Designing a minibinder against Leptospira thymidylate kinase

An aromatic residue, a phenylalanine one step from the end of the chain, marks this site on thymidylate kinase from Leptospira borgpetersenii serovar Hardjo-bovis. Around it lie the target's last helix, its N-terminus and a neighboring loop. Every structure and binding effect described here is computed, not measured.

Target: MKIEKPIFVVFEGIDGSGKSTLCKSLTEKLTERGIPSVNFTEPTNFETGKYLRKFLRGEIDLERKEQIDAFLNDREESLRQNILPSLESGKNVLLDRYMYSTAAYQSGDDLLPETIIEKNLKKNFKIPDLLFYLDLNPAIALERLSQRKENKERFETLAQLEKIRSAYNRILPKETIRIDGVKGPDEIVQECLEIFLRNFNRKFL

Starting binder, 76 residues in four helices: MSELVERLIEALSKLIESLEDGGDEPDPEIVEEALDAMVELFLNGPAEYGEAAFQAYRNSEDSIEYLREFLAFFEQ

The two are predicted to dock like this:
Amino acid sequence: MKIEKPIFVVFEGIDGSGKSTLCKSLTEKLTERGIPSVNFTEPTNFETGKYLRKFLRGEIDLERKEQIDAFLNDREESLRQNILPSLESGKNVLLDRYMYSTAAYQSGDDLLPETIIEKNLKKNFKIPDLLFYLDLNPAIALERLSQRKENKERFETLAQLEKIRSAYNRILPKETIRIDGVKGPDEIVQECLEIFLRNFNRKFL
Amino acid sequence: MSELVERLIEALSKLIESLEDGGDEPDPEIVEEALDAMVELFLNGPAEYGEAAFQAYRNSEDSIEYLREFLAFFEQ
């Protein structure tokens, strides 16, 4: 009987932190080295995720409870269609945003980030083997966002990014690997690759 | 044979010996050197080494079998 133990890796951070680039670059470097890996993003490209993207673009409005329920539903599809089948096929999964994003972004005065993370944990959603958090000063993140030449999305003010960063700090697990987002992209990818490879190899010993 | 491969062969041979001789728990220093050698190999070696490790992993039922299968790739 063969033992397949690919790992589930999650990347978190505020908009403009470089999280998506890191997720894609690390996946490419692993694949180039013969280590089967795939990356995904939440919200997904499924109907549940397309709905959420309309909200994120400002095309529809959702109350906070509706936002949280929509993210939970999309996360169920992400696990069912993307994450679990890929892990079962022997591929490592690198995921750009997960339950920690929902807790950080959808919290407010009427709903604490701790309550939101608890809702996700009660769903028995898979816990990542590695969780990377790209920590970046919101002012720097905002400057990076202003240079994209795309329509602005929700959560792109300094005050919003500061609130989100604070919420991350309240709910991220202690074992979260914090990466200084000011570092150059190549340095960040190399650091994360080394951590990944060590965790991956240790599972076979 | 490169220095990466020589380091790996030495490190994995010691780990296998420790696992066979030491019962349930191998020497932590030997484990950490094996991890260091494997990480260096995957960071700095060609893709075929990662592919060989993954094939050895897929074809093995336990750690000793995995390590022996992977090591055999380099000793041929």

Each design makes replacements in the incumbent, the best binder so far, and is compared with it. Residues belong to the binder unless marked as the target's.

Q: What does M38->R + V39->Q + E61->V do to the starting binder?

A: Predicted binding is greatly reduced, and no reliable complex emerges. In helix 2, M38 rests on target N201 and V39 on target L197 and R198, while loop residue E61 hydrogen-bonds to the backbone of target M1. Long polar side chains may fit this helix face poorly, and valine cannot make the glutamate's bond.

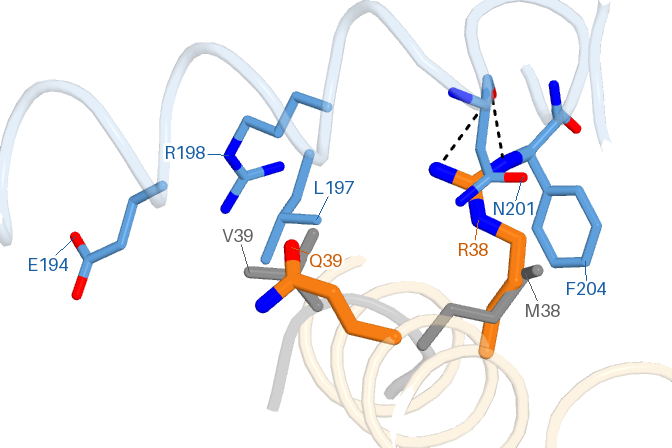
V39->Q and M38->R near target L197, R198 and N201, with old side chains gray, new ones orange and target residues blue. These views use one predicted model apiece and draw its polar contacts as dashes; a bond that most other predictions lack is treated as absent in the text.

Q: How does A47->Q + E51->H + S60->Y fare?

A: It scores far below the incumbent, with no dependable placement. Helix 3 meets target R33 through A47 and target G34 through E51, so bulkier side chains may crowd that approach. S60 only grazes the target's N-terminus.

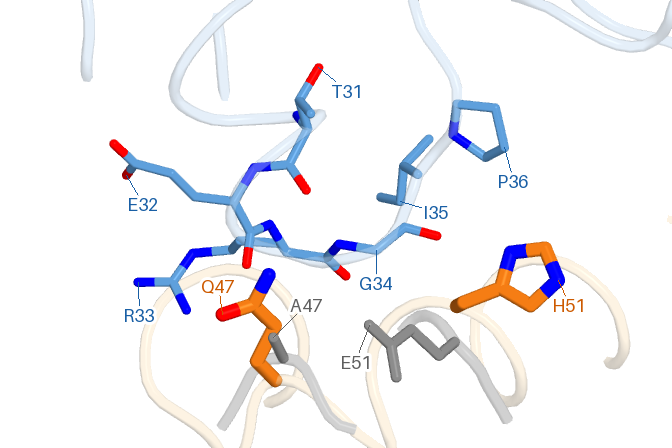
A47->Q and E51->H overlaid on the earlier pose, beside target R33 and G34.

Q: What follows from L43->P + E61->D?

A: The pair is predicted to weaken binding sharply, leaving the pose uncertain. L43 lies against target L193, E194 and L197, and its backbone hydrogen-bonds to target R33. Proline probably distorts helix 2 and gives up that nonpolar cover, while aspartate shortens the reach toward target M1.

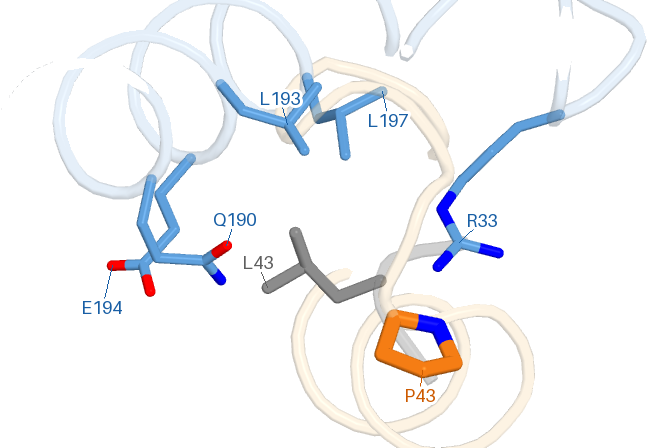
L43->P overlaid on the earlier pose, near target R33, L193 and L197.

Q: And E32->W + L35->Q + S60->I?

A: These are predicted to be very harmful, and the model finds no convincing arrangement. Tryptophan cannot keep the salt bridges from E32 to target R198 and R202. Glutamine also puts a polar group where L35 nestles against target N201, R202 and L205.

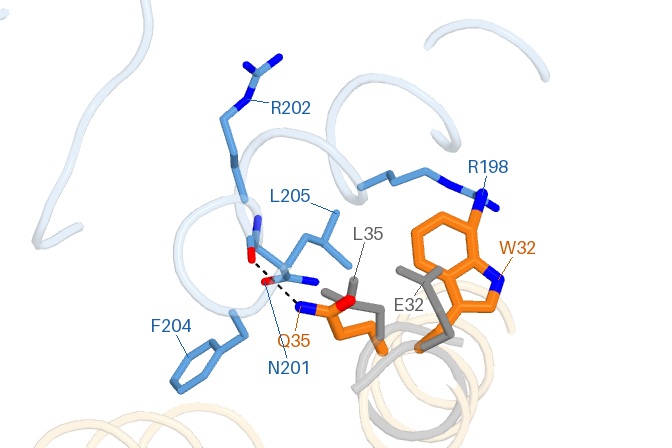
L35->Q and E32->W near target R198, R202 and L205.

Q: What is the effect of L35->V + Y66->F?

A: Predicted binding is improved, and this design becomes the incumbent. V35 lies against target R198 and R202, while position 66 in helix 4 shifts from target F204 to L205. F54 gains contact with target I35 and F200. Both replacements trim a side chain while keeping it hydrophobic, which may let the helices settle more snugly.

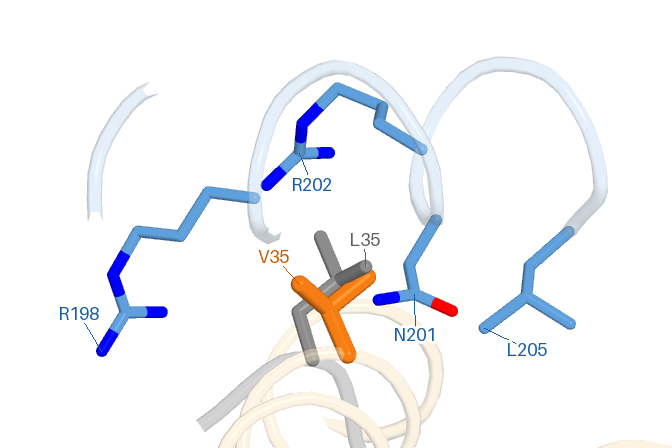
L35->V among target R198, N201, R202 and L205.

Q: How does L15->Y + E51->D + F66->L compare?

A: It scores below the incumbent. In helix 1, Y15 keeps the leucine's contact with target L205 and adds a backbone hydrogen bond to it. However, the shorter D51 scarcely reaches target G34, and A47 leaves target R33. L66 trades target L205 for F204. The new bond apparently cannot offset looser packing along helix 3.

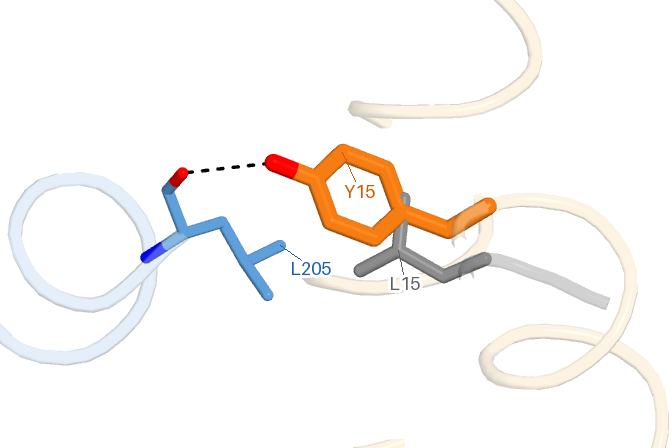
L15->Y beside target L205.

Q: What happens with F42->I + A53->T?

A: Predicted binding is reduced by a wide margin. F42 spans target I35, L197, F200 and N201, with a backbone hydrogen bond to target R33. I42 retains only target L197, and T53 merely brushes the surface. A broad ring seems to bridge this patch in a way that isoleucine cannot.

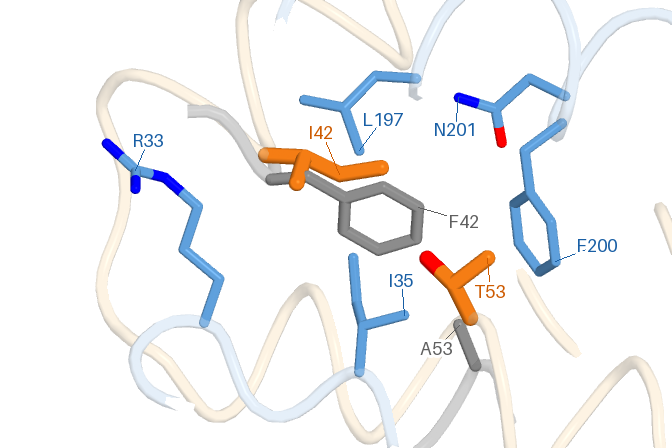
F42->I and A53->T near target I35, L197, F200 and N201.

Q: What about M38->N + Y57->A + R58->D?

A: The set is predicted to impair binding severely, and no trustworthy pose results. It removes the methionine against target N201 and the tyrosine touching target K5, F200, N201 and F204. It also reverses a charge at the rim. The blame cannot be divided among them.

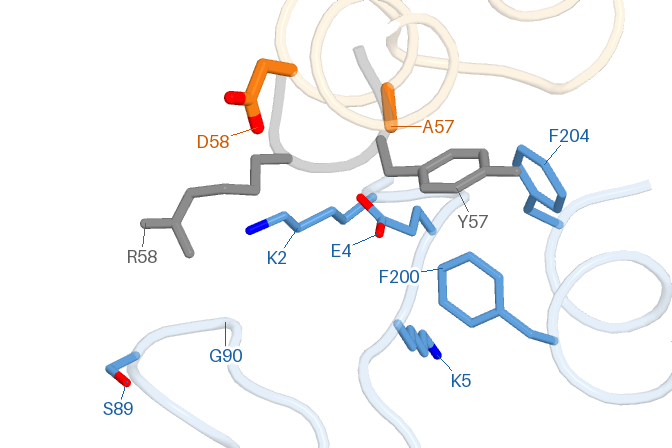
Y57->A and R58->D near target E4, K5, F200 and F204.

Q: Where does L15->E + A34->L + L67->F land?

A: It scores far below the incumbent. E15 loses the leucine's hold on target L205, although L34 and F67 both touch that residue. F54 and Y57 come away from target F200. Charge and extra bulk around the terminal leucine may displace the helices.

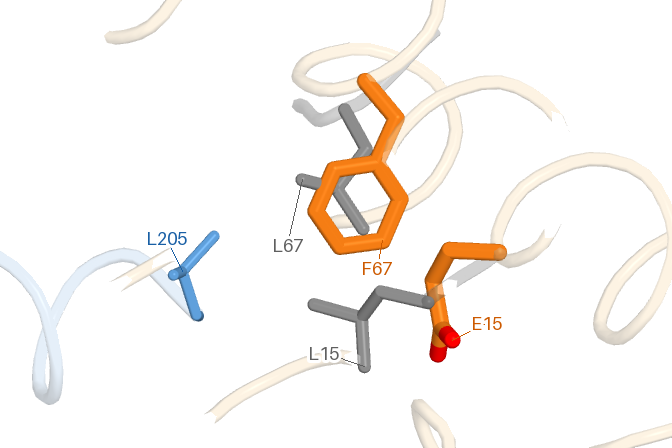
L67->F and L15->E around target L205.

Q: What comes of A34->V + R58->L + S60->N?

A: Predicted binding is greatly reduced, with no credible complex. All three original residues only skim the target, so their contacts do not explain the loss.

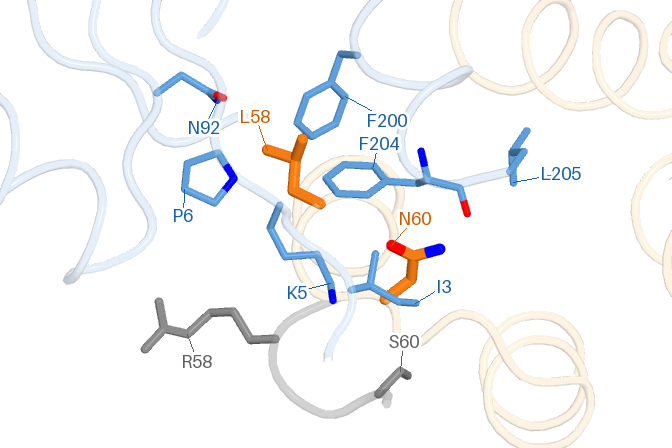
R58->L and S60->N overlaid on the earlier pose, near target I3 and K5.

Q: How does M38->N + V39->T perform?

A: The pair is predicted to weaken binding. Both new side chains hydrogen-bond to target N201, and T39 keeps the valine's contacts with target L197 and R198. However, F42 loses target N201 and L15 loses target L205. The added bonds may not repay the loss of methionine's nonpolar bulk.

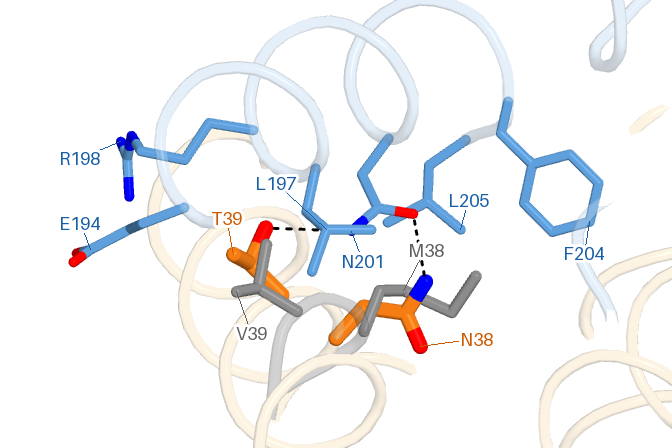
V39->T and M38->N near target L197, R198 and N201.

Q: What does F42->I + A47->P + R58->D do?

A: It scores below the incumbent. I42 again holds only target L197, P47 still touches target R33, and D58 makes no lasting contact. The repeated loss of packing points toward phenylalanine at 42, though no design tests that replacement alone.

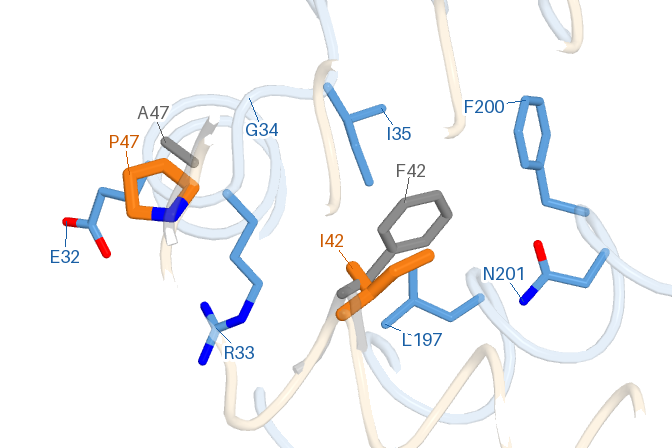
F42->I and A47->P near target R33, I35 and L197.

Q: And L43->Y + Y57->W + R58->Q?

A: Together they are predicted to be harmful. Y43 keeps target L193 and L197 and adds hydrogen bonds to target Q190 and R33. W57 retains only target F204, Q58 loses touch, and F54 leaves target I35 and F200. The larger ring at 57 may push helix 3 out of place.

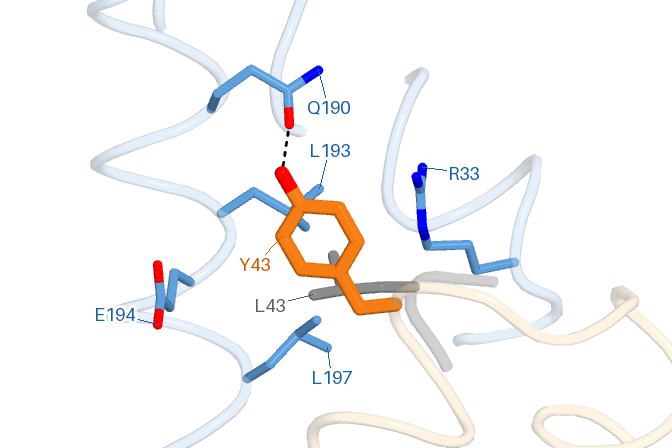
L43->Y near target R33, Q190, L193 and L197.

Q: What results from A34->M + V35->I + S60->E?

A: Predicted binding is steeply reduced, and the binder's placement is unresolved. Added bulk at 34 and 35 could crowd target R198, R202 and L205. Yet the starting binder accommodates leucine at 35, so size there is not a sufficient explanation.

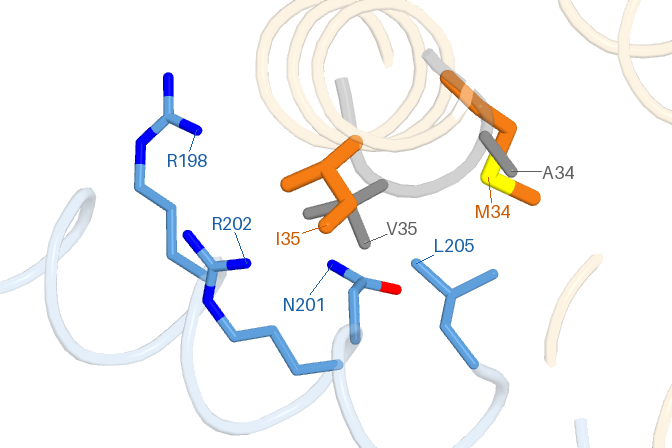
V35->I and A34->M near target R198, R202 and L205.

Q: How does D36->H + S63->D fare?

A: It is predicted to impair binding heavily. H36 gives up the salt bridge to target R198. At the start of helix 4, D63 touches target I3 but loses the serine's hydrogen bond to the backbone of target F204. Aspartate cannot donate that bond and may be repelled by the target's terminal carboxylate.

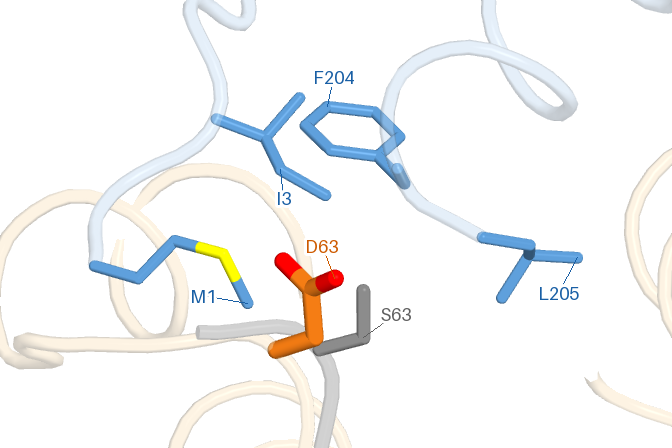
S63->D near target M1, I3, F204 and L205.

Q: What is the effect of V39->T + S63->R?

A: The pair is predicted to strengthen binding and is carried forward. T39 hydrogen-bonds to target N201 and stays against target R198. R63 lies along target M1, F204 and L205 and hydrogen-bonds to the last one's backbone, where a positive donor plausibly suits the chain end. Here T39 sits beside methionine at 38, which now reaches target L205, so threonine's earlier setback may reflect its asparagine neighbor.

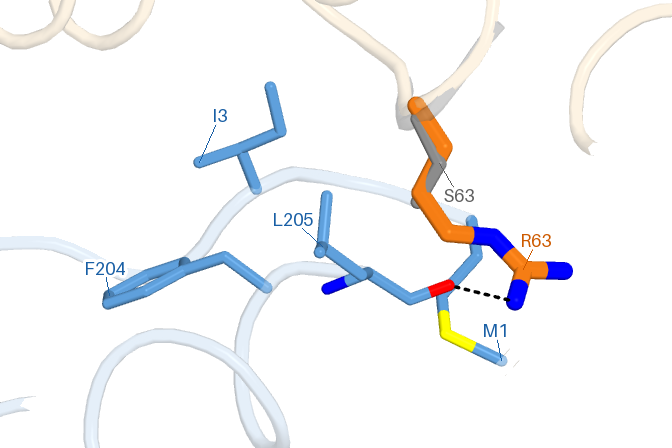
S63->R near target M1, I3, F204 and L205.

Q: What happens with F54->V + Y57->A + E61->D?

A: It scores above the incumbent and takes its place. V54 keeps target P36 but releases I35 and F200. A57 touches target E4 and F204, while D61 remains peripheral. R58 now forms a salt bridge with target E4, and M38 reaches target F204. Removing both rings may let helix 3 approach more closely. The earlier design with A57 lacked both R58 and M38, which could explain the contrast.

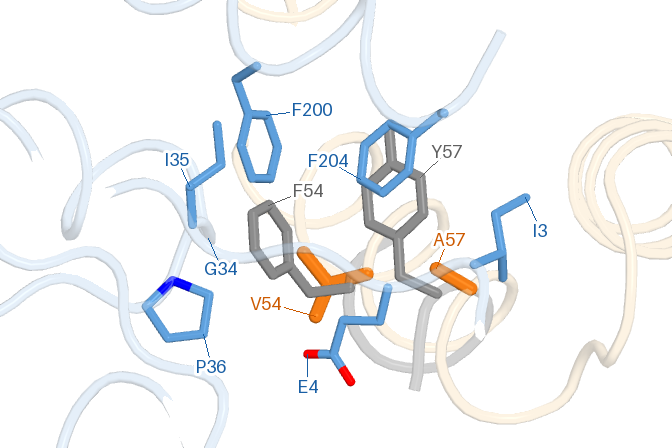
F54->V and Y57->A near target E4, P36, F200 and F204.

This design is the best overall. It scores far above the start and has a confidently modelled interface, carrying L35->V + V39->T + F54->V + Y57->A + E61->D + S63->R + Y66->F.

Final binder: MSELVERLIEALSKLIESLEDGGDEPDPEIVEEAVDAMTELFLNGPAEYGEAAVQAARNSDDRIEFLREFLAFFEQ

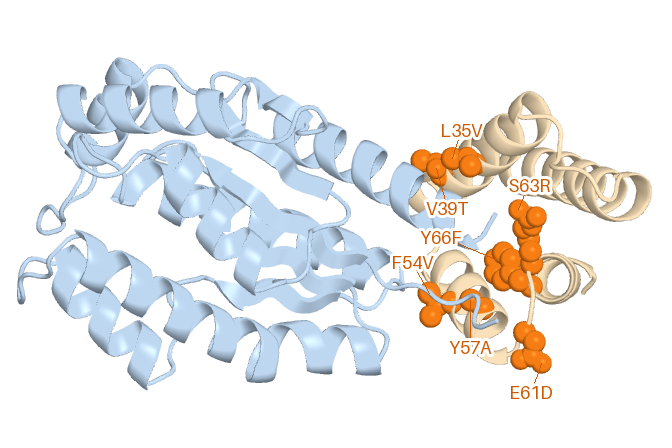
The final complex, with the target pale blue, the binder pale orange and side chains that differ from the start as orange spheres.

The predictions favor a binder anchored by helix 2. Acidic E32 and D36 meet the target's R198 and R202 region, aromatic F42 and hydrophobic L43 cover the patch around target L197, and compact V35 and T39 sit near methionine at 38. The target's F204 and L205 tail suits nonpolar L15 and F66, with a hydrogen-bond donor such as arginine at 63. On helix 3, small residues at 54 and 57 do well together when R58 is available to pair with target E4.

The same predictions disfavor removing the helix 2 acids, proline at 43, isoleucine at 42, asparagine or arginine at 38, added bulk at 34, and acids at 15, 58 or 63. Because replacements always come in groups, each of these preferences is an inference.